# Substitutions in a minibinder against an ACT domain-containing protein

The target is an ACT domain-containing protein.

Target sequence: MINIKCKLPDTPGSLIELIKPISANHGNIYGILHHHDKKLNNMIPVDISFEIPLELRESSLENIQKELEKKNIEIEKITLGGKQRQLIVLLTGHVFDTDVVDTIKRLAKKKIKVTELQARFTEISEVSNVKLKLTYPDTINEDKLMNELEIICKEKNLFLIRS

Starting binder sequence: GSQFDKFIKFLENLVKNGIKFDLYVTFRSEKAAEALVEKFLEATKNNPALLDAFKDSLKDRIEKSSGGDYIVKFKLDIDSKNQ

Predicted complex (target, then binder):
């Protein structure tokens, strides 16, 4: 079960603009909570629950998010059913010489969320290592996750160490 | 050092792209931690969005860990519901 929390303007057709991208991207909608009693600044909180076939979930959610952004609908929260797993990895090398935002975005497209970054600097202000805390759904194989990280690190001349 | 400049640019790029997560920077010396904070505050003078993104995390600027390290936290103002 996938849940999206957002806010919609109190105008005709605003709810349809939320529903269309979800339905067009394999979403089977189970329920919509339109919280009129919590209206603030002419915006109404909305919760929408739906399912997507597991094999299509990743690509369909990406398209849904992209289309909602185009419609200026800010997604406040996405909740996915199933367990979230955590992994801690170390990156060594000239990490901040690389485009770290690109690395984060590429992982996010694969549903691997960077939830914490810890950089350790030496006394001469050189980075000794960067630790990443990753959160990902249990439907993702850890070996597949590590392979994705290895590809990125190889492209950016970084060394990956599993903790 | 130049790594501080690159780290500050990384923070600017996080804000520009709307990316939100907990960010911690550790140092062996208080002087190095203070230099980073100064460089960050200098960068905010020309980038109000950078200050707004990290304003809450700066209330206790530099913390000392039990292990003797100095910690600077750069937590984006985010809704914890997505954590």
């Amino acid at each position: 079960m996938i849940n999206i929390k957002c806010k919609l303007p109190d105008t005709p057709g605003s709810l349809i603009e939320l529903i269309k991208p979800i339905s067009a991207n394999h979403g089977n909608i189970y329920g919509i909570l339109h919280h009129h009693d919590k209206k603030l600044n002419n915006m109404i909180p909305v919760d929408i629950s739906f399912e997507i076939p597991l094999e299509l979930r990743e690509s369909s959610l990406e398209n849904i998010q992209k289309e909602l952004e185009k419609k200026n609908i800010e997604i406040e929260k996405i909740t996915l059913g199933g367990k979230q797993r955590q992994l801690i990895v170390l990156l060594t090398g000239h990490v901040f010489d690389t485009d770290v935002v690109d690395t984060i975005k590429r992982l996010a497209k694969k549903k691997i969320k960077v939830t914490e970054l810890q950089a350790r600097f030496t006394e001469i202000s050189e980075v000794s290592n960067v630790k990443l805390k990753l959160t990902y759904p249990d439907t993702i194989n850890e070996d597949k996750l590590m392979n994705e990280l290895e590809i990125i690190c190889k492209e950016k001349n970084l060394f990956l160490i599993r903790s | 050092g130049s790594q501080f400049d690159k780290f500050i640019k990384f923070l600017e790029n996080l804000v520009k792209n709307g990316i939100k997560f907990d960010l911690y920077v550790t140092f062996r010396s208080e002087k190095a931690a203070e230099a980073l904070v100064e460089k960050f505050l200098e960068a905010t003078k020309n980038n109000p969005a950078l200050l707004d993104a990290f304003k809450d995390s700066l209330k206790d600027r530099i913390e000392k860990s039990s292990g003797g390290d100095y910690i600077v936290k750069f937590k984006l103002d985010i809704d914890s519901k997505n954590q």

All structures and outcomes here are computed predictions, not laboratory measurements.

(1) N82L scores level with the starting design, which serves as the first template. Binder position 82 lies in a loop near the C-terminus, where neither asparagine nor leucine keeps a steady contact with the target. The added hydrophobic surface apparently finds no partner, and the substitution is not kept.

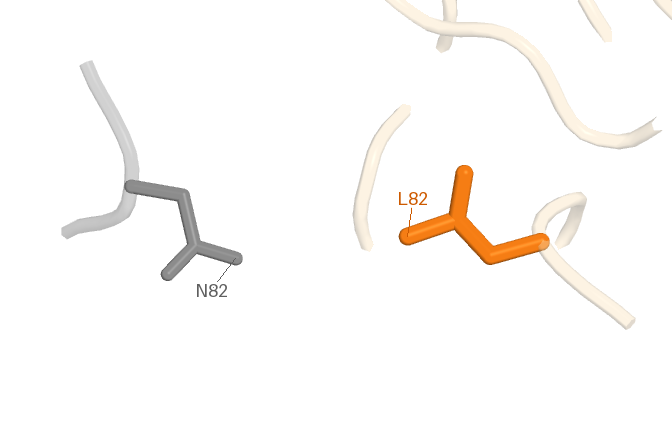
N82L, with the old side chain in gray and the new in orange; target residues, otherwise blue, are too distant to be drawn. Here and below, any dashes link polar atoms that lie close in one sampled model; the description keeps to bonds found in a majority of the models.

(2) I19F is predicted to be tolerated, without gain. In this binder loop, phenylalanine rests against the same helical residues of the target as isoleucine does: Val101, Ile104 and Lys105. The site seems to have room for a ring, but the ring reaches nothing new. The template keeps Ile19.

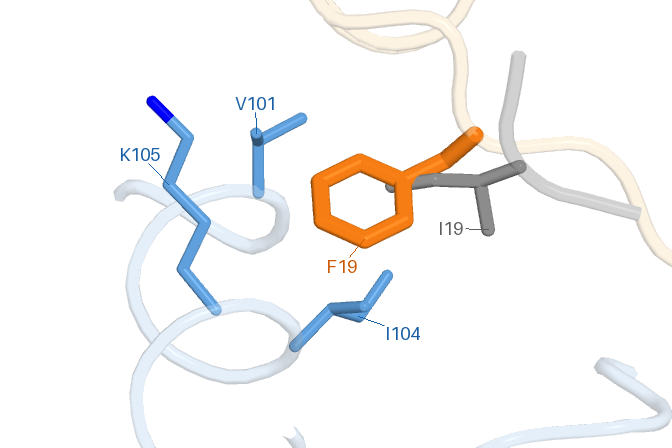
I19F beside target Val101, Ile104 and Lys105.

(3) Q3R+N13D leaves the score essentially unchanged. Both positions belong to the binder's first helix. Gln3 lies against target Phe121 and Glu126, whereas Arg3 only grazes Thr122 and Glu123. Binder Asp13 meets target Val101 more fully than Asn13 does, but brings its negative charge near target Asp99. Gains and losses may cancel, and neither substitution is retained.

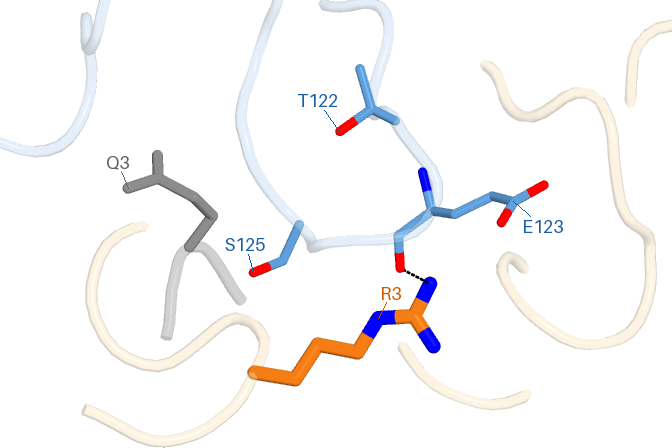
Q3R with target Thr122, Glu123 and Ser125.

(4) Q3L+Y24T is predicted to boost binding. Binder Leu3 preserves the glutamine's contacts with target Phe121 and Glu126 and adds Phe96, a plausible gain for a nonpolar side chain among aromatic rings. In the binder's first strand, Thr24 gives up the tyrosine's contact with target Glu116 but maintains the backbone hydrogen bonds to Leu117 and Ala119. Elsewhere, binder Thr26 gains contact with target Arg120, and binder Ile19 parts from target Val101. This mutant alone cannot divide the credit between its substitutions. It becomes the template.

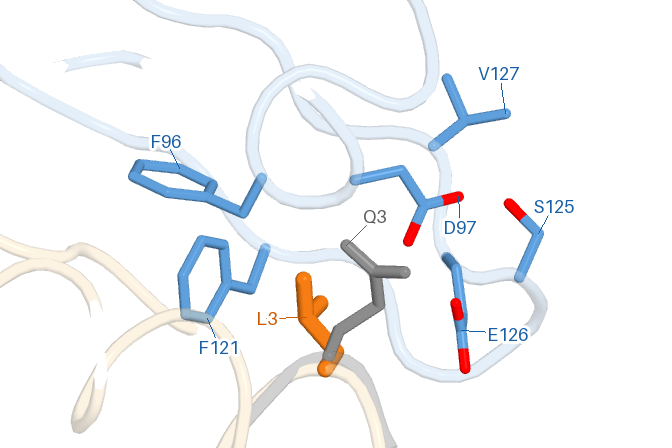
Q3L among target residues including Phe96, Phe121 and Glu126.

(5) I19L is neither superior nor inferior by the score. The binder's loop residue still touches target Ile104, while exchanging Lys105 for Val101. Since isoleucine, phenylalanine and leucine all serve, the exact shape of this hydrophobic group appears to matter little. The template is unchanged.

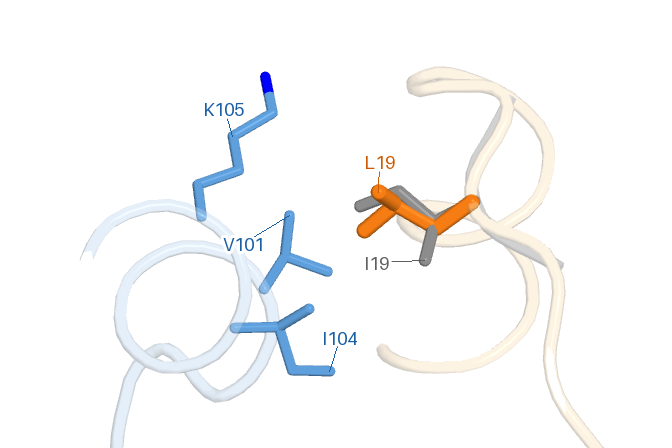
I19L beside target Val101, Ile104 and Lys105.

(6) F10I+N17D scores far below the template. From the binder's first helix, Phe10 spans a hydrophobic patch formed by target Phe96, Val100, Val101, Ile104 and Leu117; the smaller isoleucine reaches only Phe96 and Val100. Farther along that helix, Asp17 forms a salt bridge with target Lys105 in place of the asparagine's hydrogen bond, and loses contact with Val101. Poorer coverage of the patch is a likely cause, although the two effects are not separated. Both substitutions are discarded.

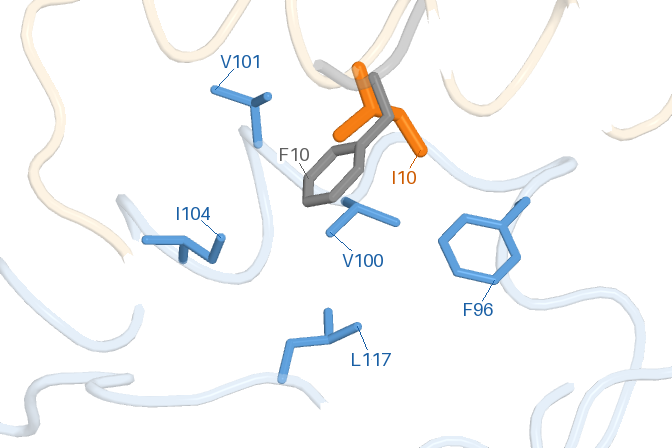
F10I with target Phe96, Val100, Val101, Ile104 and Leu117.

(7) F10L+F21D is a poorer predicted binder than the template. Like isoleucine, leucine at binder position 10 meets only target Phe96 and Val100. In the loop before the binder's first strand, Phe21 covers target Ile104 and the strand from Val114 to Leu117, of which Asp21 retains just Val114. Binder Ile19 regains target Val101, while binder Thr26 loses target Arg120. Removing both rings probably leaves nonpolar surface uncovered, and a carboxylate is ill suited to replace either. The mutant is set aside.

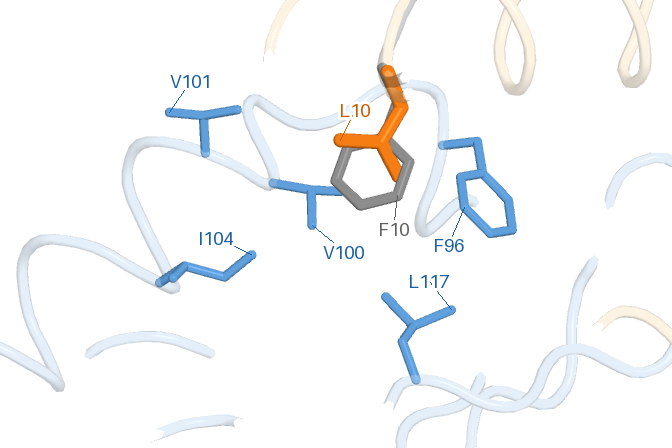
F10L with target Phe96, Val100, Val101, Ile104 and Leu117.

(8) L3E is predicted to diminish binding. Binder Glu3 loses the leucine's contact with target Phe96 and places a negative charge beside target Glu126. Other polar links lapse as well: the hydrogen bond from binder Ser2 and the salt bridge from binder Lys6 to that glutamate, and the hydrogen bond from binder Ser29 to target Glu123. Repulsion and lost nonpolar contact seem to outweigh a new hydrogen bond from Glu3 to target Ser128 and a new contact between binder Val25 and target Ala119. Leu3 stays.

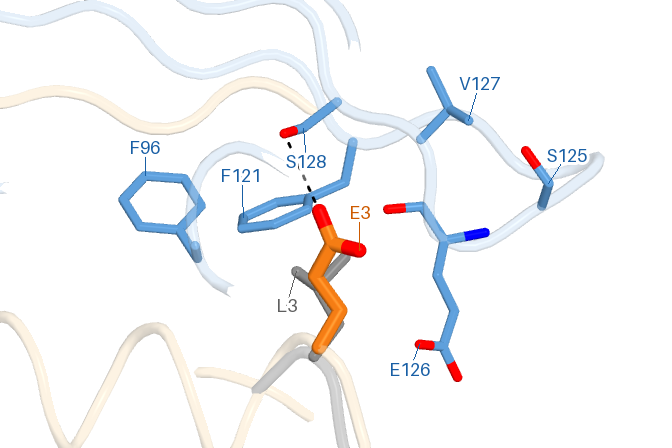
L3E among target residues including Phe96, Phe121, Glu126 and Ser128.

(9) T24Y+S80A scores on a par with the template. The restored binder Tyr24 lies against target Glu116 and Gln118 and makes the same backbone hydrogen bonds as threonine, while binder Thr26 loses target Arg120. Binder loop position 80 has no lasting target contact as either serine or alanine. Because tyrosine returns at no evident cost, the gain in mutant 4 probably comes mainly from Leu3. The template keeps Thr24 and Ser80.

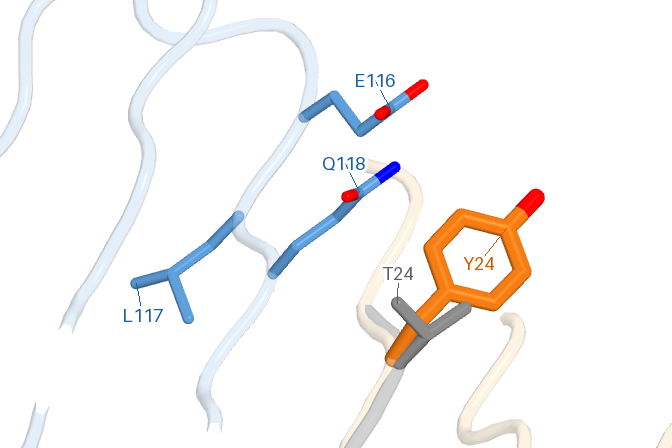
T24Y beside target Glu116, Leu117 and Gln118.

(10) F10L+F21Y is predicted to be severely damaging. Binder Leu10 again falls short of target Val101, Ile104 and Leu117. Binder Tyr21 holds on to target Ile104 and Thr115 but loses Val114, Glu116 and Leu117, perhaps because accommodating the hydroxyl displaces the ring. An aromatic residue at position 21 is thus not enough to sustain the score alongside Leu10. The contacts do not explain why the loss is greater than with aspartate in mutant 7. Neither substitution is kept.

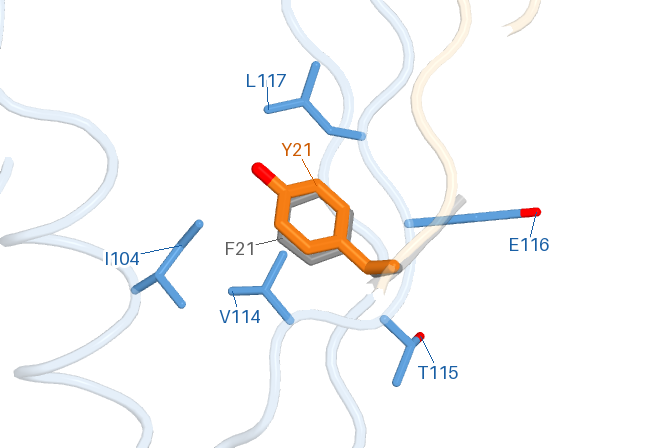
F21Y with target Ile104 and Val114 through Leu117.

(11) L23E is inferior by the score. In the binder's first strand, both leucine and glutamate touch target Leu117, so no lost contact accounts for the result. A reasonable inference is that the carboxylate sheds water beside a hydrocarbon side chain and receives no polar partner in return. The template retains Leu23.

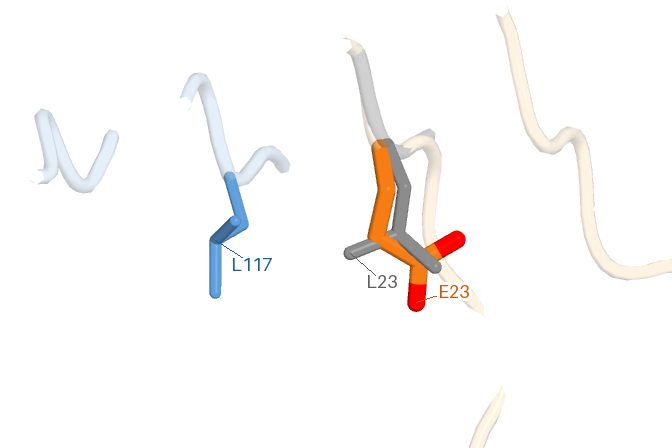
L23E beside target Leu117.

(12) G67S is predicted to be neutral. This binder loop position makes no persistent contact with the target before or after the change, and the small polar side chain appears to be of little consequence. It is not carried forward.

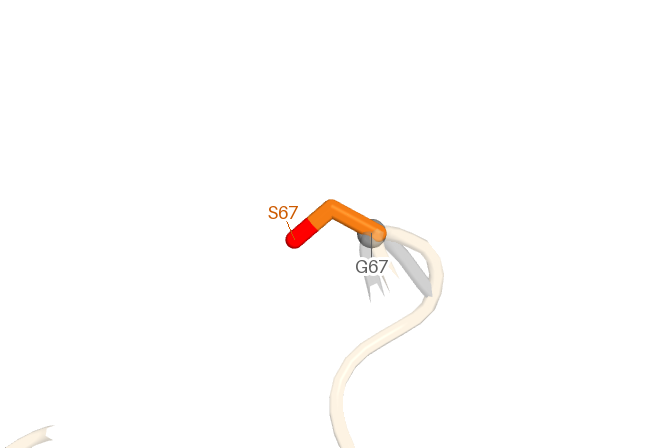
G67S, with no target residue near enough to be drawn.

(13) F4M+F21W scores below the template. In the binder's first helix, Phe4 touches target Phe121, whereas Met4 finds no steady partner. Binder Trp21 keeps target Ile104, Val114 and Leu117 and forms a hydrogen bond to the Val114 backbone, but loses Thr115 and Glu116. The backbone hydrogen bond between binder Asp22 and target Thr115 also disappears, suggesting that the bulkier ring disturbs the adjacent strand pairing. Either substitution could be responsible, and both are dropped.

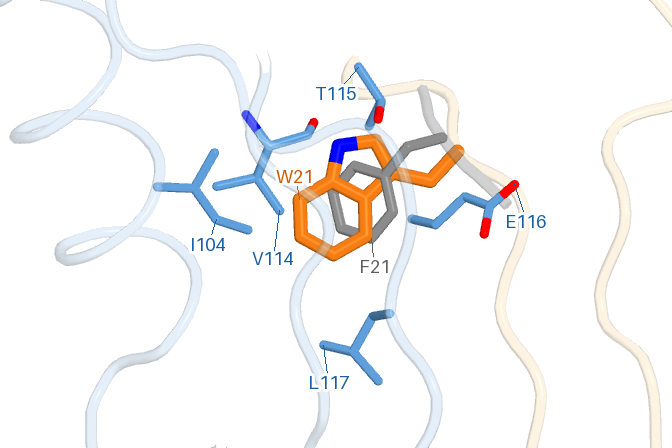
F21W with target Ile104 and Val114 through Leu117.

(14) S29T is predicted to be tolerated but brings no advantage. From this binder loop, serine and threonine each form a hydrogen bond to target Glu123. The shared hydroxyl presumably does the work, with the extra methyl group adding little. Ser29 remains.

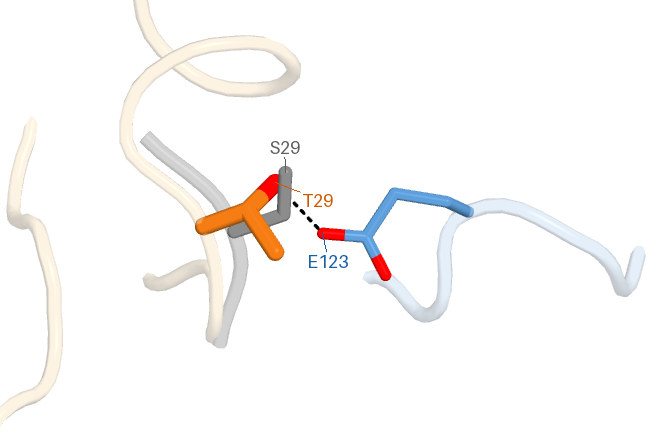
S29T beside target Glu123.

(15) L3E+V25F is a much poorer predicted binder. Binder Glu3 now loses both target Phe96 and Phe121, staying against Glu126 and approaching the like charge of Asp97. In the binder's first strand, Phe25 adds target Leu117 and Ala119 to the valine's contact with Phe121. However, binder Phe4 separates from target Phe121, and binder Ser2 and Lys6 lose their polar links to target Glu126. The fall exceeds that of L3E alone, so the new ring may crowd the first helix, though V25F is not tested by itself. The template stands.

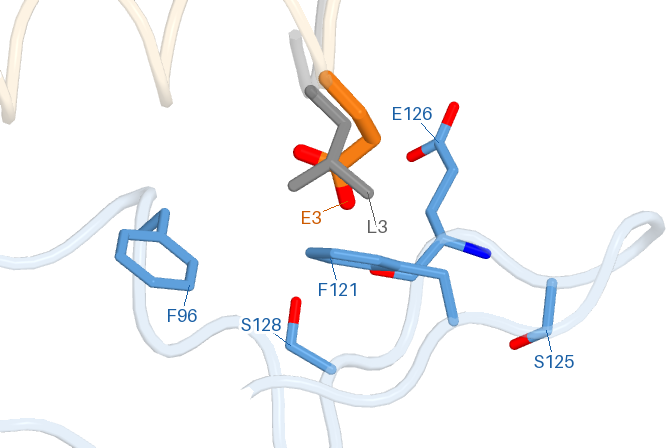
L3E with target Phe96, Phe121, Ser125, Glu126 and Ser128.

(16) D22P is predicted to be advantageous. Just before the binder's first strand, Asp22 forms backbone hydrogen bonds with target Thr115 and Leu117; proline, which has no amide hydrogen, keeps only the link to Leu117. The contacts therefore do not explain the gain. Proline may hold the backbone in a shape suited to pairing, or it may help to remove a negative charge that, in the starting design, lies near target Glu116. This mutant becomes the template.

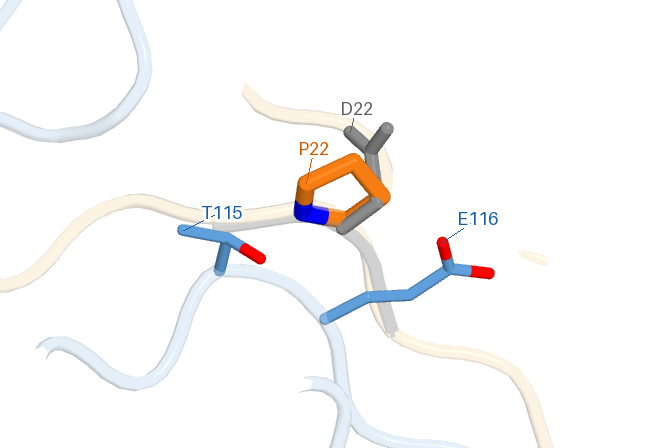
D22P beside target Thr115 and Glu116.

The best design overall is Q3L+D22P+Y24T, which scores far above the starting design and has a confidently predicted interface.

Final binder sequence: GSLFDKFIKFLENLVKNGIKFPLTVTFRSEKAAEALVEKFLEATKNNPALLDAFKDSLKDRIEKSSGGDYIVKFKLDIDSKNQ

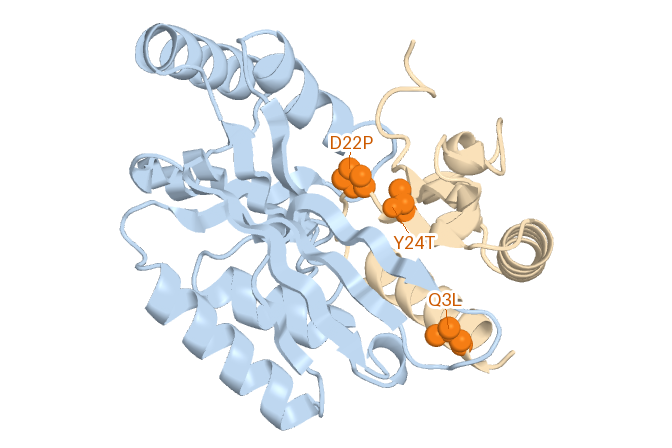
The final complex, with the target in pale blue, the binder in pale orange and the side chains of Leu3, Pro22 and Thr24 as orange spheres.

The predictions favor a binder that pairs its backbone with the target strand at Leu117, Ala119 and Phe121 and covers the adjoining hydrophobic surface. Binder positions 22, 24 and 26 supply the pairing, with proline preferred to aspartate at 22 and either threonine or tyrosine acceptable at 24. Phenylalanines at binder positions 10 and 21 give the broadest coverage around target Ile104 and Leu117. Every mutant replacing either scores lower, although none changes one of them alone. Leucine suits binder positions 3 and 23, and position 19 accepts several hydrophobic shapes. Binder Phe4, Phe7, Val25 and Phe27 gather around target Phe121, while polar links join binder Lys6 to target Asp97 and Glu126, binder Asn17 to target Lys105, a hydroxyl at binder position 29 to target Glu123, and binder Asp69 to target Arg120.

The predictions disfavor glutamate at binder positions 3 and 23 and, less certainly, smaller side chains at 10, departures from phenylalanine at 21 and added bulk at 25. Changes in binder loops that do not reach the target show no benefit, and in these mutants a new hydrogen bond or salt bridge does not make up for lost hydrophobic contact.